# Changing an antibody against an HTH hxlR-type domain-containing protein

The target is the HTH hxlR-type domain-containing protein from Lentilactobacillus senioris: MAVHDVNFSTYVGLEIIADKWNALILTQLTSEFIPFMELRTAIRGISTFNFLLKLEQLEELNLVASNTDYEYRLTANGQQIQRILAHIETLGRQALNHLATEVN

We start from this antibody Fv, numbered sequentially along each chain: VH: EVQLVESGGGLVQPGGSLRLSCAASGFTVSKYAIHWVRQAPGKGLEWVASINLVVQYPSYADSVKGRFTISADTSKNTAYLQMNSLRAEDTAVYYCARLYETPSVEVPESEKKDYWGQGTLVTVSS VL: DIQMTQSPSSLSASVGDRVTITCRASQSIGNSLAWYQQKPGKAPKLLIYSATSLQSGVPSRFSGSRSGTDFTLTISSLQPEDFATYYCQQDRRHLTIGTFGQGTKVEIK

Folding the sequences together gives this model.
Amino acid sequence: MAVHDVNFSTYVGLEIIADKWNALILTQLTSEFIPFMELRTAIRGISTFNFLLKLEQLEELNLVASNTDYEYRLTANGQQIQRILAHIETLGRQALNHLATEVN
Amino acid sequence: EVQLVESGGGLVQPGGSLRLSCAASGFTVSKYAIHWVRQAPGKGLEWVASINLVVQYPSYADSVKGRFTISADTSKNTAYLQMNSLRAEDTAVYYCARLYETPSVEVPESEKKDYWGQGTLVTVSS
Amino acid sequence: DIQMTQSPSSLSASVGDRVTITCRASQSIGNSLAWYQQKPGKAPKLLIYSATSLQSGVPSRFSGSRSGTDFTLTISSLQPEDFATYYCQQDRRHLTIGTFGQGTKVEIK
């Protein structure tokens, strides 16, 4: 059976993990609530406005949860995405090592 | 008991400045977002500005950006709205409020409340 | 800014009528919408938060609903105390943006 495109659900998943800021936020969080300022100081190069916007979007996607004290944690879905990002990093590192040996 | 009391309103000429105060009691302003909402005579509610001291971020309506500055003094448990370059269309009753803002986790019903001050009138007229 | 367009601007109704007020956001805001009631000379009162959740102490004749960027406040059987002005408000807590709709005045017919 020929397939001409990824299905929509796969496309949405790819859009989530391809965003650098989503990836950074999701890898910094755990299943335990941490304060906003702890998370904010760990991630540099993004404006506070855009950082807050990313948190809003990740919460809407049910990957991040927040409480009344502006503390953040991963949901169960967020933890699954974090594990996927860790595997992607491993495979990316293997590909880069391979490319380095080919150039020599 | 949670209370918010606005002060600092009055009559000012176009181009003038005023600073509004929102004195809070019964809670600590550094743990909540504080909002300024205004209502011109016979008109609807207009959100003006907010400050969230937990995330250290102020937000402004487009109509007031560059002219108004929201701030807070935690030692006095008070929020402020500095209004510069005032225009006739800024004439309104100004409320400060602690609005309920829904998190993604469940909260006790006692925390699901909004609180409004009585308002302070600002009149911009020559 | 995300604009909140509320309709109608006013309506006349009788006690017992079903009243429907709509609010449209210019962009997606998820369920981050609140409904307020305001009577003359009084501060606004929260009715609905998170688009559909009824505030404690608010009568069950009030309900909120969402379809995409369209939000609806419904009063199933209007009571004399419900003649007031109603506002929708975006409730985007992370950005602390609280833009209001223009309001809907509900008047006695």

However plausible they look, the structures and binding effects we discuss are computed, not measured.

## Step 1: heavy-chain V54I; light-chain R93K, H94L, L95M

Together, these changes are predicted to impair binding severely. In the starting design, light-chain Arg93 hydrogen-bonds to target Ser66 and the Asn67 backbone, and light-chain His94 to target Glu59 and Tyr72. Leucine's side chain cannot make such bonds, which may matter, but the variant has no reliable placement to inspect. The start remains our incumbent, the best design so far.

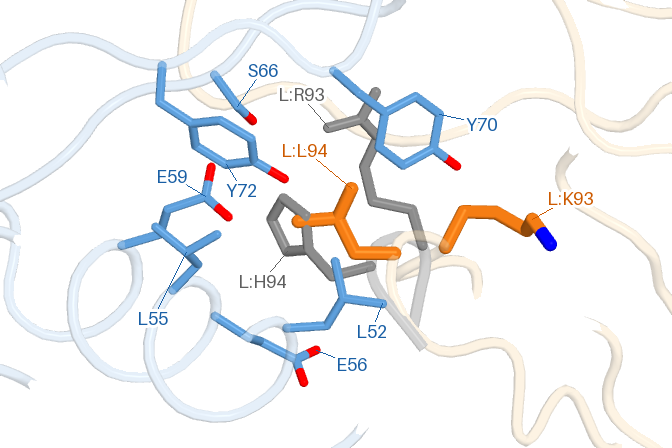
Light-chain H94L and R93K near target Glu59, Ser66 and Tyr72, with old side chains gray, new ones orange and target residues blue. Each close-up shows one of several predicted models, with close polar atoms joined by dashes; the text counts only contacts that most of the models share.

## Step 2: light-chain D91L

Leucine at this CDR-L3 position is predicted to improve binding. Neither it nor the old aspartate steadily touches the target, so contacts don't explain the gain. Perhaps losing the charge helps the loop settle. We carry D91L forward.

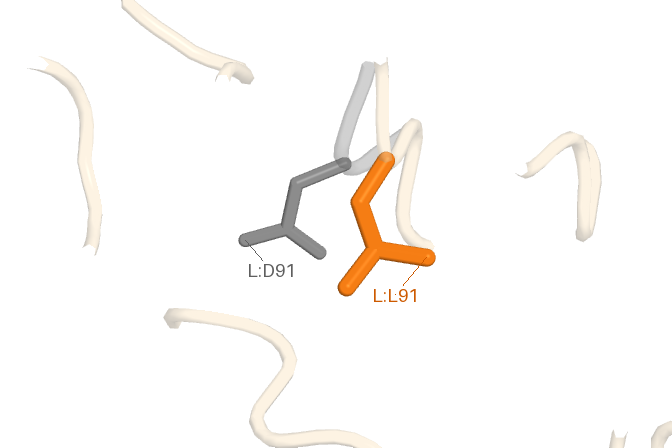
Light-chain D91L, with no target residue near enough to draw.

## Step 3: heavy-chain E111G; light-chain S28A, R92K, L95I

This combination is a poorer predicted binder than the incumbent. Light-chain position 92 shifts its salt bridge from target Glu56 to Glu60, while light-chain Ile95 keeps target Phe49 and Leu53's neighbor Leu52 in reach and adds Leu53 itself. The other changes remove glancing contacts, and heavy-chain Gln56 leaves target Met37. Added packing doesn't guarantee a gain.

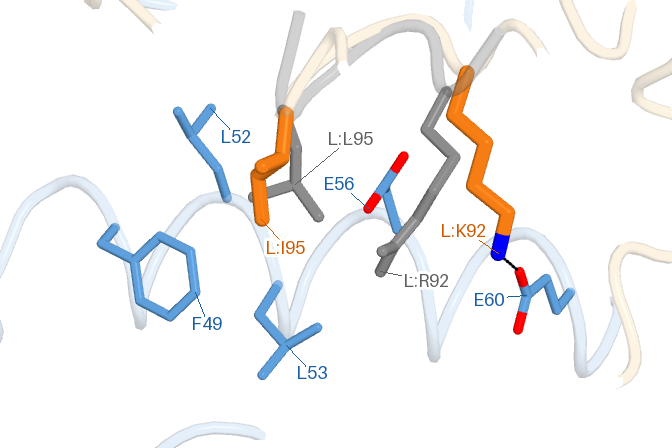
Light-chain L95I and R92K beside target Phe49, Leu52, Leu53, Glu56 and Glu60.

## Step 4: light-chain L95K

Lysine here is predicted to diminish binding sharply. The leucine rests against target Phe49 and Leu52, whereas lysine only grazes Phe49, Leu53 and Glu56. Some heavy-chain packing goes too. Because the change comes alone, we can infer that this greasy patch prefers a nonpolar partner.

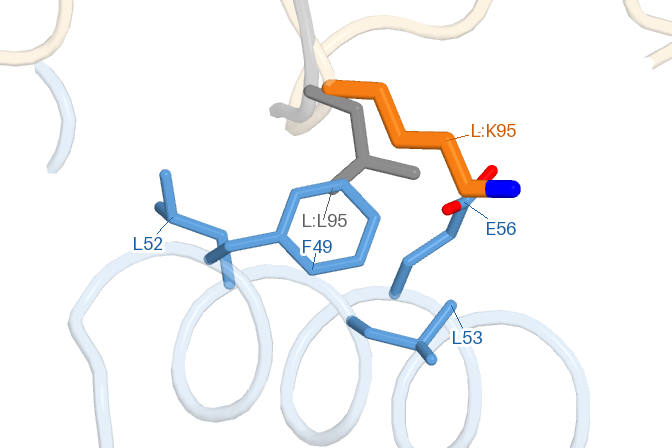
Light-chain L95K with target Phe49, Leu52, Leu53 and Glu56.

## Step 5: heavy-chain V55Y

With tyrosine at this CDR-H2 position, predicted binding is essentially unchanged. Like valine, it nestles against target Phe36, Leu52 and Tyr70. It adds a hydrogen bond to target Tyr72, but heavy-chain Glu101 loses its bond to target Tyr70, possibly an even trade. We keep valine.

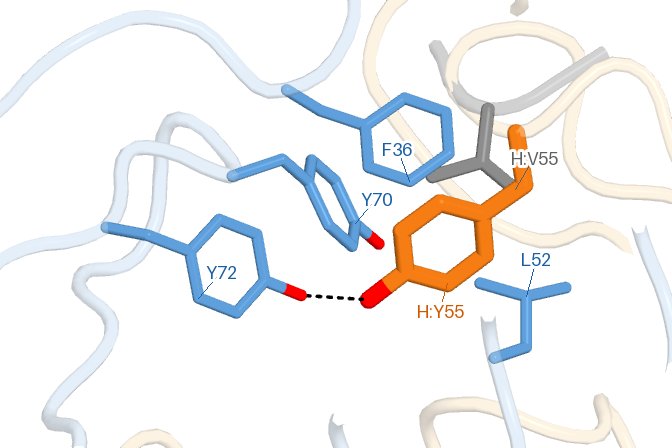
Heavy-chain V55Y among target Phe36, Leu52, Tyr70 and Tyr72.

## Step 6: heavy-chain V54S, Q56N, Y57D, P103T

These changes give a far poorer predicted binder, with no dependable model of the complex. In the incumbent, heavy-chain Tyr57 covers target Thr48, Phe49 and Leu52, and heavy-chain Val54 meets target Tyr70. Small polar replacements probably suit those surfaces badly, though we cannot single one out.

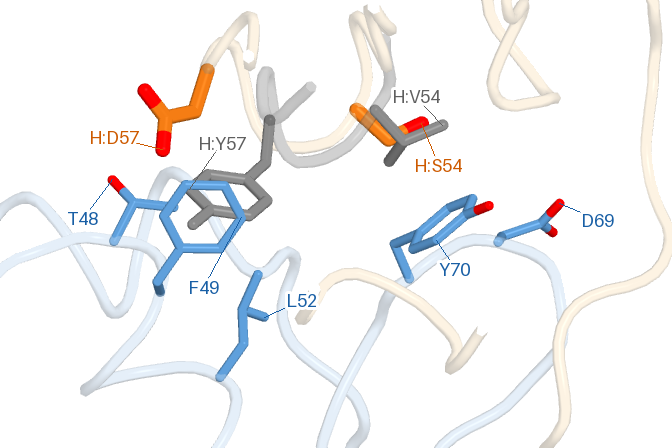
Heavy-chain Y57D and V54S near target Thr48, Phe49, Leu52 and Tyr70.

## Step 7: heavy-chain Q56E, Y57F; light-chain G98V

This set is predicted to boost binding. Heavy-chain Glu56 still meets target Met37, and heavy-chain Phe57 keeps tyrosine's partners, suggesting that the ring matters more than the hydroxyl. Light-chain position 98 has no lasting target contact before or after, while heavy-chain Val105 picks up target Phe33. We cannot divide the credit, and all three changes enter the incumbent.

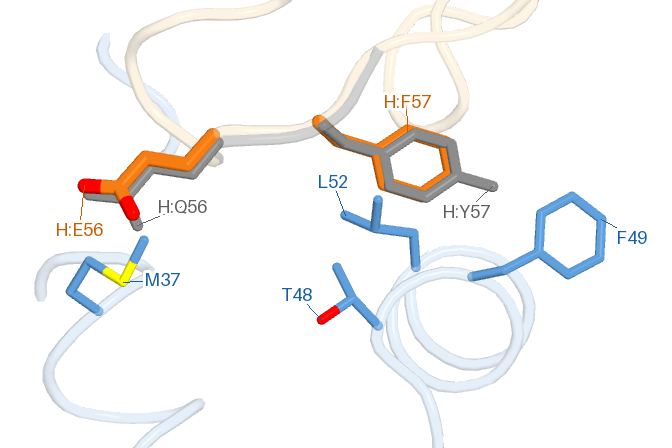
Heavy-chain Y57F and Q56E with target Met37, Thr48, Phe49 and Leu52.

## Step 8: heavy-chain P103L; light-chain R92I, R93K

The trio is predicted to impair binding greatly, and the new contacts are uncertain. Isoleucine cannot reproduce light-chain Arg92's salt bridge to target Glu56, and lysine lacks light-chain Arg93's broad hydrogen-bonding head. Disturbing heavy-chain Pro103, which lies against target Asn67 and Thr68, may also contribute.

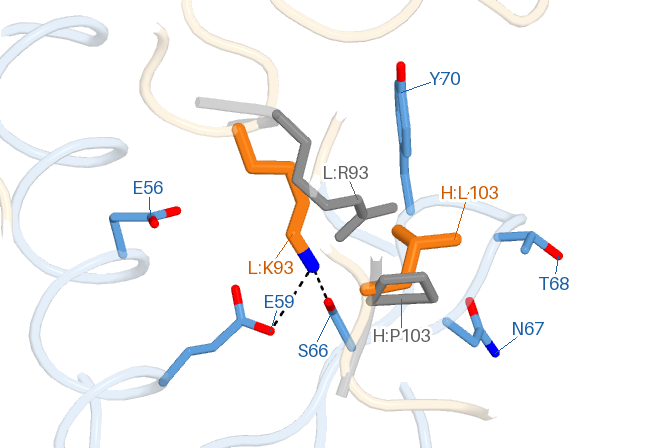
Light-chain R93K and heavy-chain P103L near target Ser66, Asn67, Thr68 and Tyr70.

## Step 9: heavy-chain V55E, L99M, Y100F

Here we get a poorer predicted binder. Heavy-chain Glu55 keeps valine's packing and hydrogen-bonds to target Tyr72, but heavy-chain Asn52 loses its bond to target Tyr70. A charge among hydrophobic neighbors may be costly. The CDR-H3 changes make no steady target contact, yet could act indirectly.

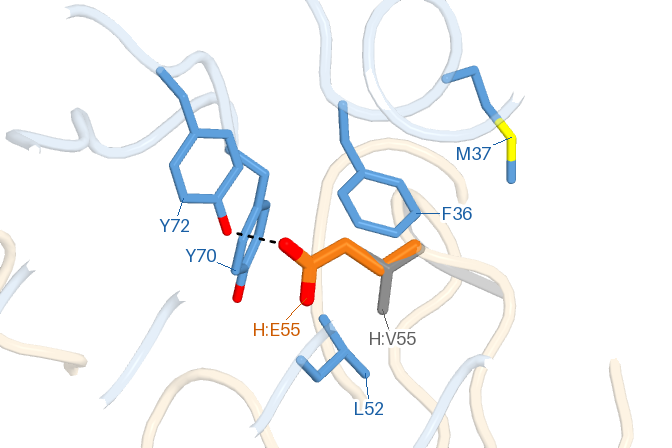
Heavy-chain V55E among target Phe36, Leu52, Tyr70 and Tyr72.

## Step 10: heavy-chain V105L, V107A; light-chain R93Y

These changes are predicted to diminish binding steeply. Heavy-chain position 105 loses its backbone hydrogen bond with target Ser66, and heavy-chain Ala107 only brushes target Thr68. Of arginine's contacts, light-chain Tyr93 retains just the bond to the target's Asn67 backbone. Both chains seem to loosen along this strand and loop.

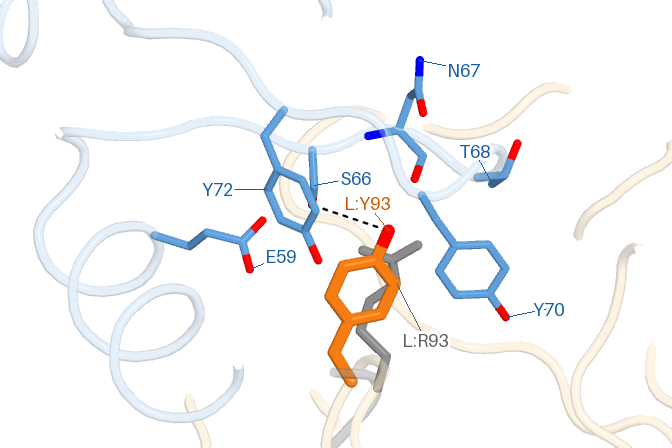
Light-chain R93Y beside target Ser66, Asn67 and Tyr70.

## Step 11: heavy-chain E111V; light-chain R92T, R93W, L95T

The result is a much poorer predicted binder that cannot be placed with confidence. The incumbent's heavy-chain Glu111 has no steady target contact, so suspicion falls on CDR-L3. There, both arginines disappear, along with the leucine that lies against target Phe49, Leu52 and Leu53.

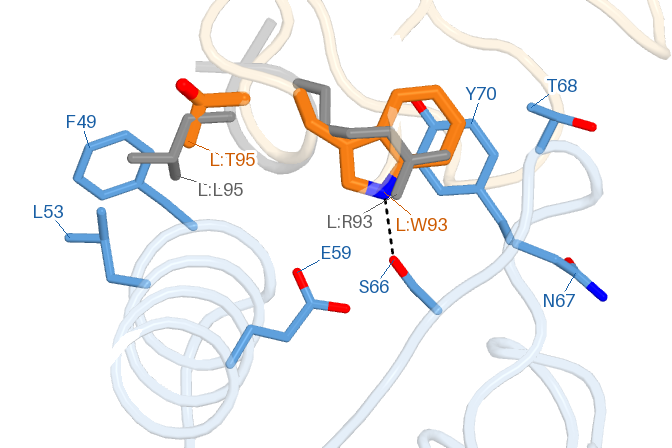
Light-chain R93W and L95T near target Phe49, Leu53, Ser66 and Tyr70.

## Step 12: heavy-chain N52V, F57S; light-chain S28D

This combination is predicted to impair binding heavily. Heavy-chain Ser57 merely skims target Thr48, abandoning Phe49 and Leu52. Heavy-chain Val52 touches target Tyr70 without asparagine's hydrogen bond, and light-chain Asp28 loses serine's bond to target Glu60. The missing ring is a plausible cause, though it isn't isolated.

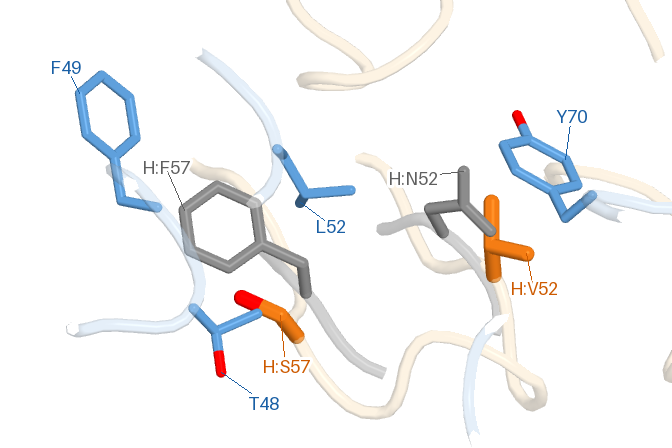
Heavy-chain F57S and N52V with target Thr48, Phe49, Leu52 and Tyr70.

## Step 13: heavy-chain N52D, V54L; light-chain S28V, H94D

These four changes yield a far poorer predicted binder, with no trustworthy pose. The incumbent's light-chain His94 sits by target Glu56 and Glu59, which would probably repel an aspartate. The heavy-chain changes may also upset the fit around target Tyr70.

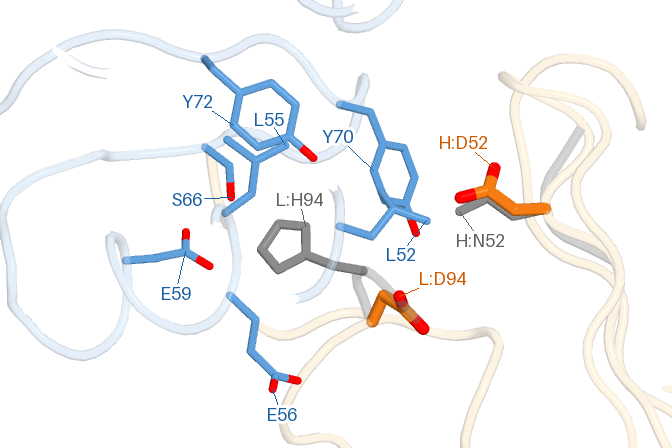
Light-chain H94D and heavy-chain N52D, laid onto the earlier design's pose, near target Glu56, Glu59 and Tyr70.

## Step 14: heavy-chain Y32K, A33P, P58T, P103T

Together, these changes are predicted to improve binding. CDR-H1 now reaches the target: heavy-chain Pro33 leans on target Tyr70, and heavy-chain Lys32 grazes target Thr68 and Asp69. Heavy-chain Thr103 keeps proline's partners, and Thr58 has no steady ones.

Elsewhere, heavy-chain Glu111 gains a hydrogen bond to target Thr68 but approaches the like-charged Asp69, and heavy-chain Ser104 loses backbone bonds. The new packing may outweigh those costs. Notice that P103T also appears in step 6, so a losing group can hide a tolerable change. All four go forward.

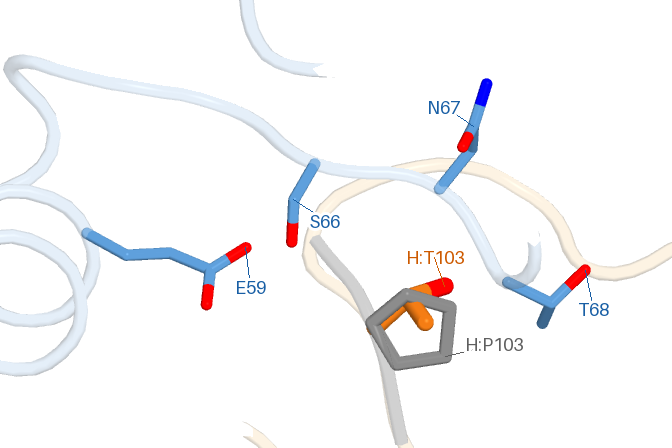
Heavy-chain P103T beside target Ser66, Asn67 and Thr68.

## Step 15: heavy-chain V55I

Isoleucine leaves predicted binding about level. It meets the same target residues as valine, Phe36, Leu52 and Tyr70. As with tyrosine, the site seems to accept extra bulk without rewarding it, and the incumbent stays.

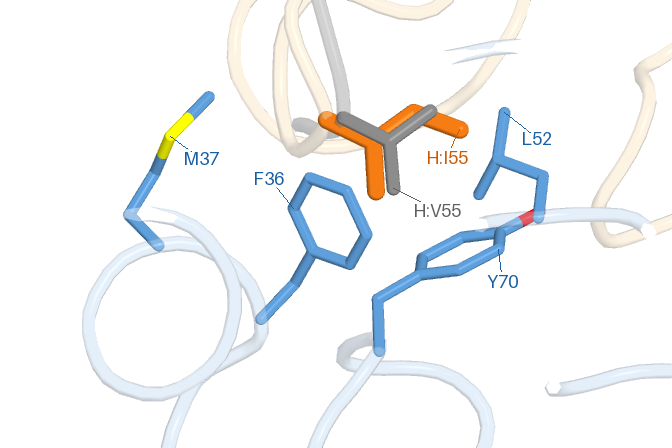
Heavy-chain V55I among target Phe36, Met37, Leu52 and Tyr70.

## Step 16: heavy-chain V55G, S104A; light-chain R92D

This set is predicted to diminish binding drastically. Heavy-chain Gly55 keeps only a faint touch on target Phe36. Heavy-chain Ala104 gives up serine's hydrogen bonds to target Glu59 and Ser66, resting instead on Asn67 and Thr68. Light-chain Asp92 faces target Glu56 with a like charge in place of a salt bridge. Any of these could hurt.

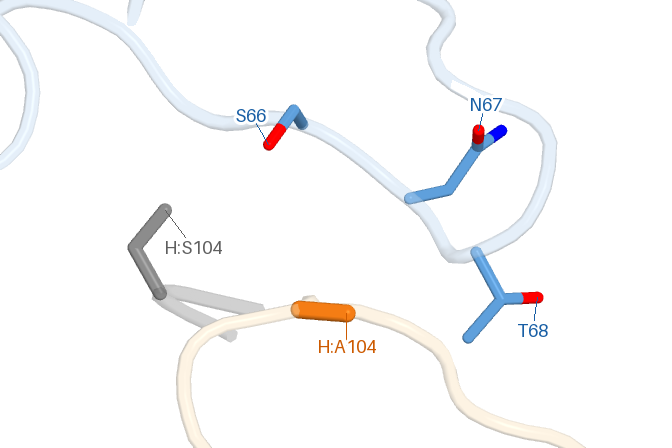
Heavy-chain S104A near target Ser66, Asn67 and Thr68, with the old binder laid onto the new pose.

## Step 17: heavy-chain N52L

Leucine here makes little difference to predicted binding. It trades asparagine's hydrogen bond to target Tyr70 for packing against that residue, while heavy-chain Pro33 loses its contact there. The bond appears replaceable, but without a gain we keep asparagine.

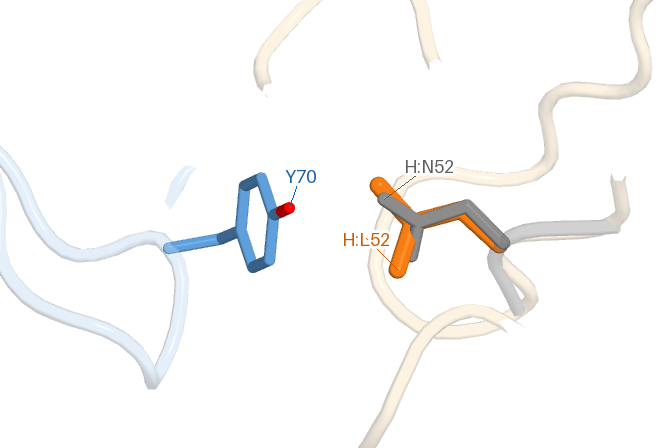
Heavy-chain N52L beside target Tyr70.

## The resulting design and what the target wants

The overall best is the step 14 incumbent, a far better predicted binder than the start, with a confidently modelled interface. It carries heavy-chain Y32K, A33P, Q56E, Y57F, P58T and P103T, plus light-chain D91L and G98V.

Here is its sequence: VH: EVQLVESGGGLVQPGGSLRLSCAASGFTVSKKPIHWVRQAPGKGLEWVASINLVVEFTSYADSVKGRFTISADTSKNTAYLQMNSLRAEDTAVYYCARLYETTSVEVPESEKKDYWGQGTLVTVSS VL: DIQMTQSPSSLSASVGDRVTITCRASQSIGNSLAWYQQKPGKAPKLLIYSATSLQSGVPSRFSGSRSGTDFTLTISSLQPEDFATYYCQQLRRHLTIVTFGQGTKVEIK

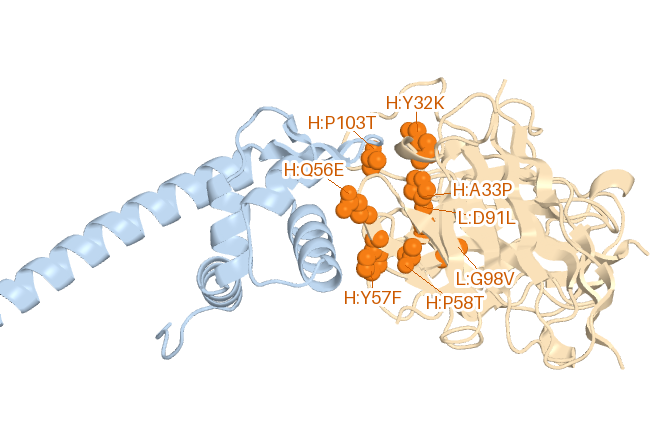
The final complex, with the target pale blue, the binder pale orange and side chains that differ from the start as orange spheres.

So what do the predictions favor? The target's helical surface around Phe36, Phe49 and Leu52 wants hydrophobic cover: an aromatic ring at heavy-chain 57, leucine at light-chain 95, and valine, isoleucine or tyrosine at heavy-chain 55. Target Tyr70 is enclosed by heavy-chain Pro33, Val54 and Glu101, with asparagine or leucine at heavy-chain 52.

For target Glu56, Glu59 and the strand through Ser66, the predictions favor keeping light-chain Arg92, Arg93 and His94 and heavy-chain Ser104 and Val105, although that evidence comes from grouped changes. Away from direct contact, they prefer leucine to aspartate at light-chain 91. They argue against putting charges on the hydrophobic patch, shrinking the side chains that cover it, or pointing acidic residues at target Glu56 and Glu59.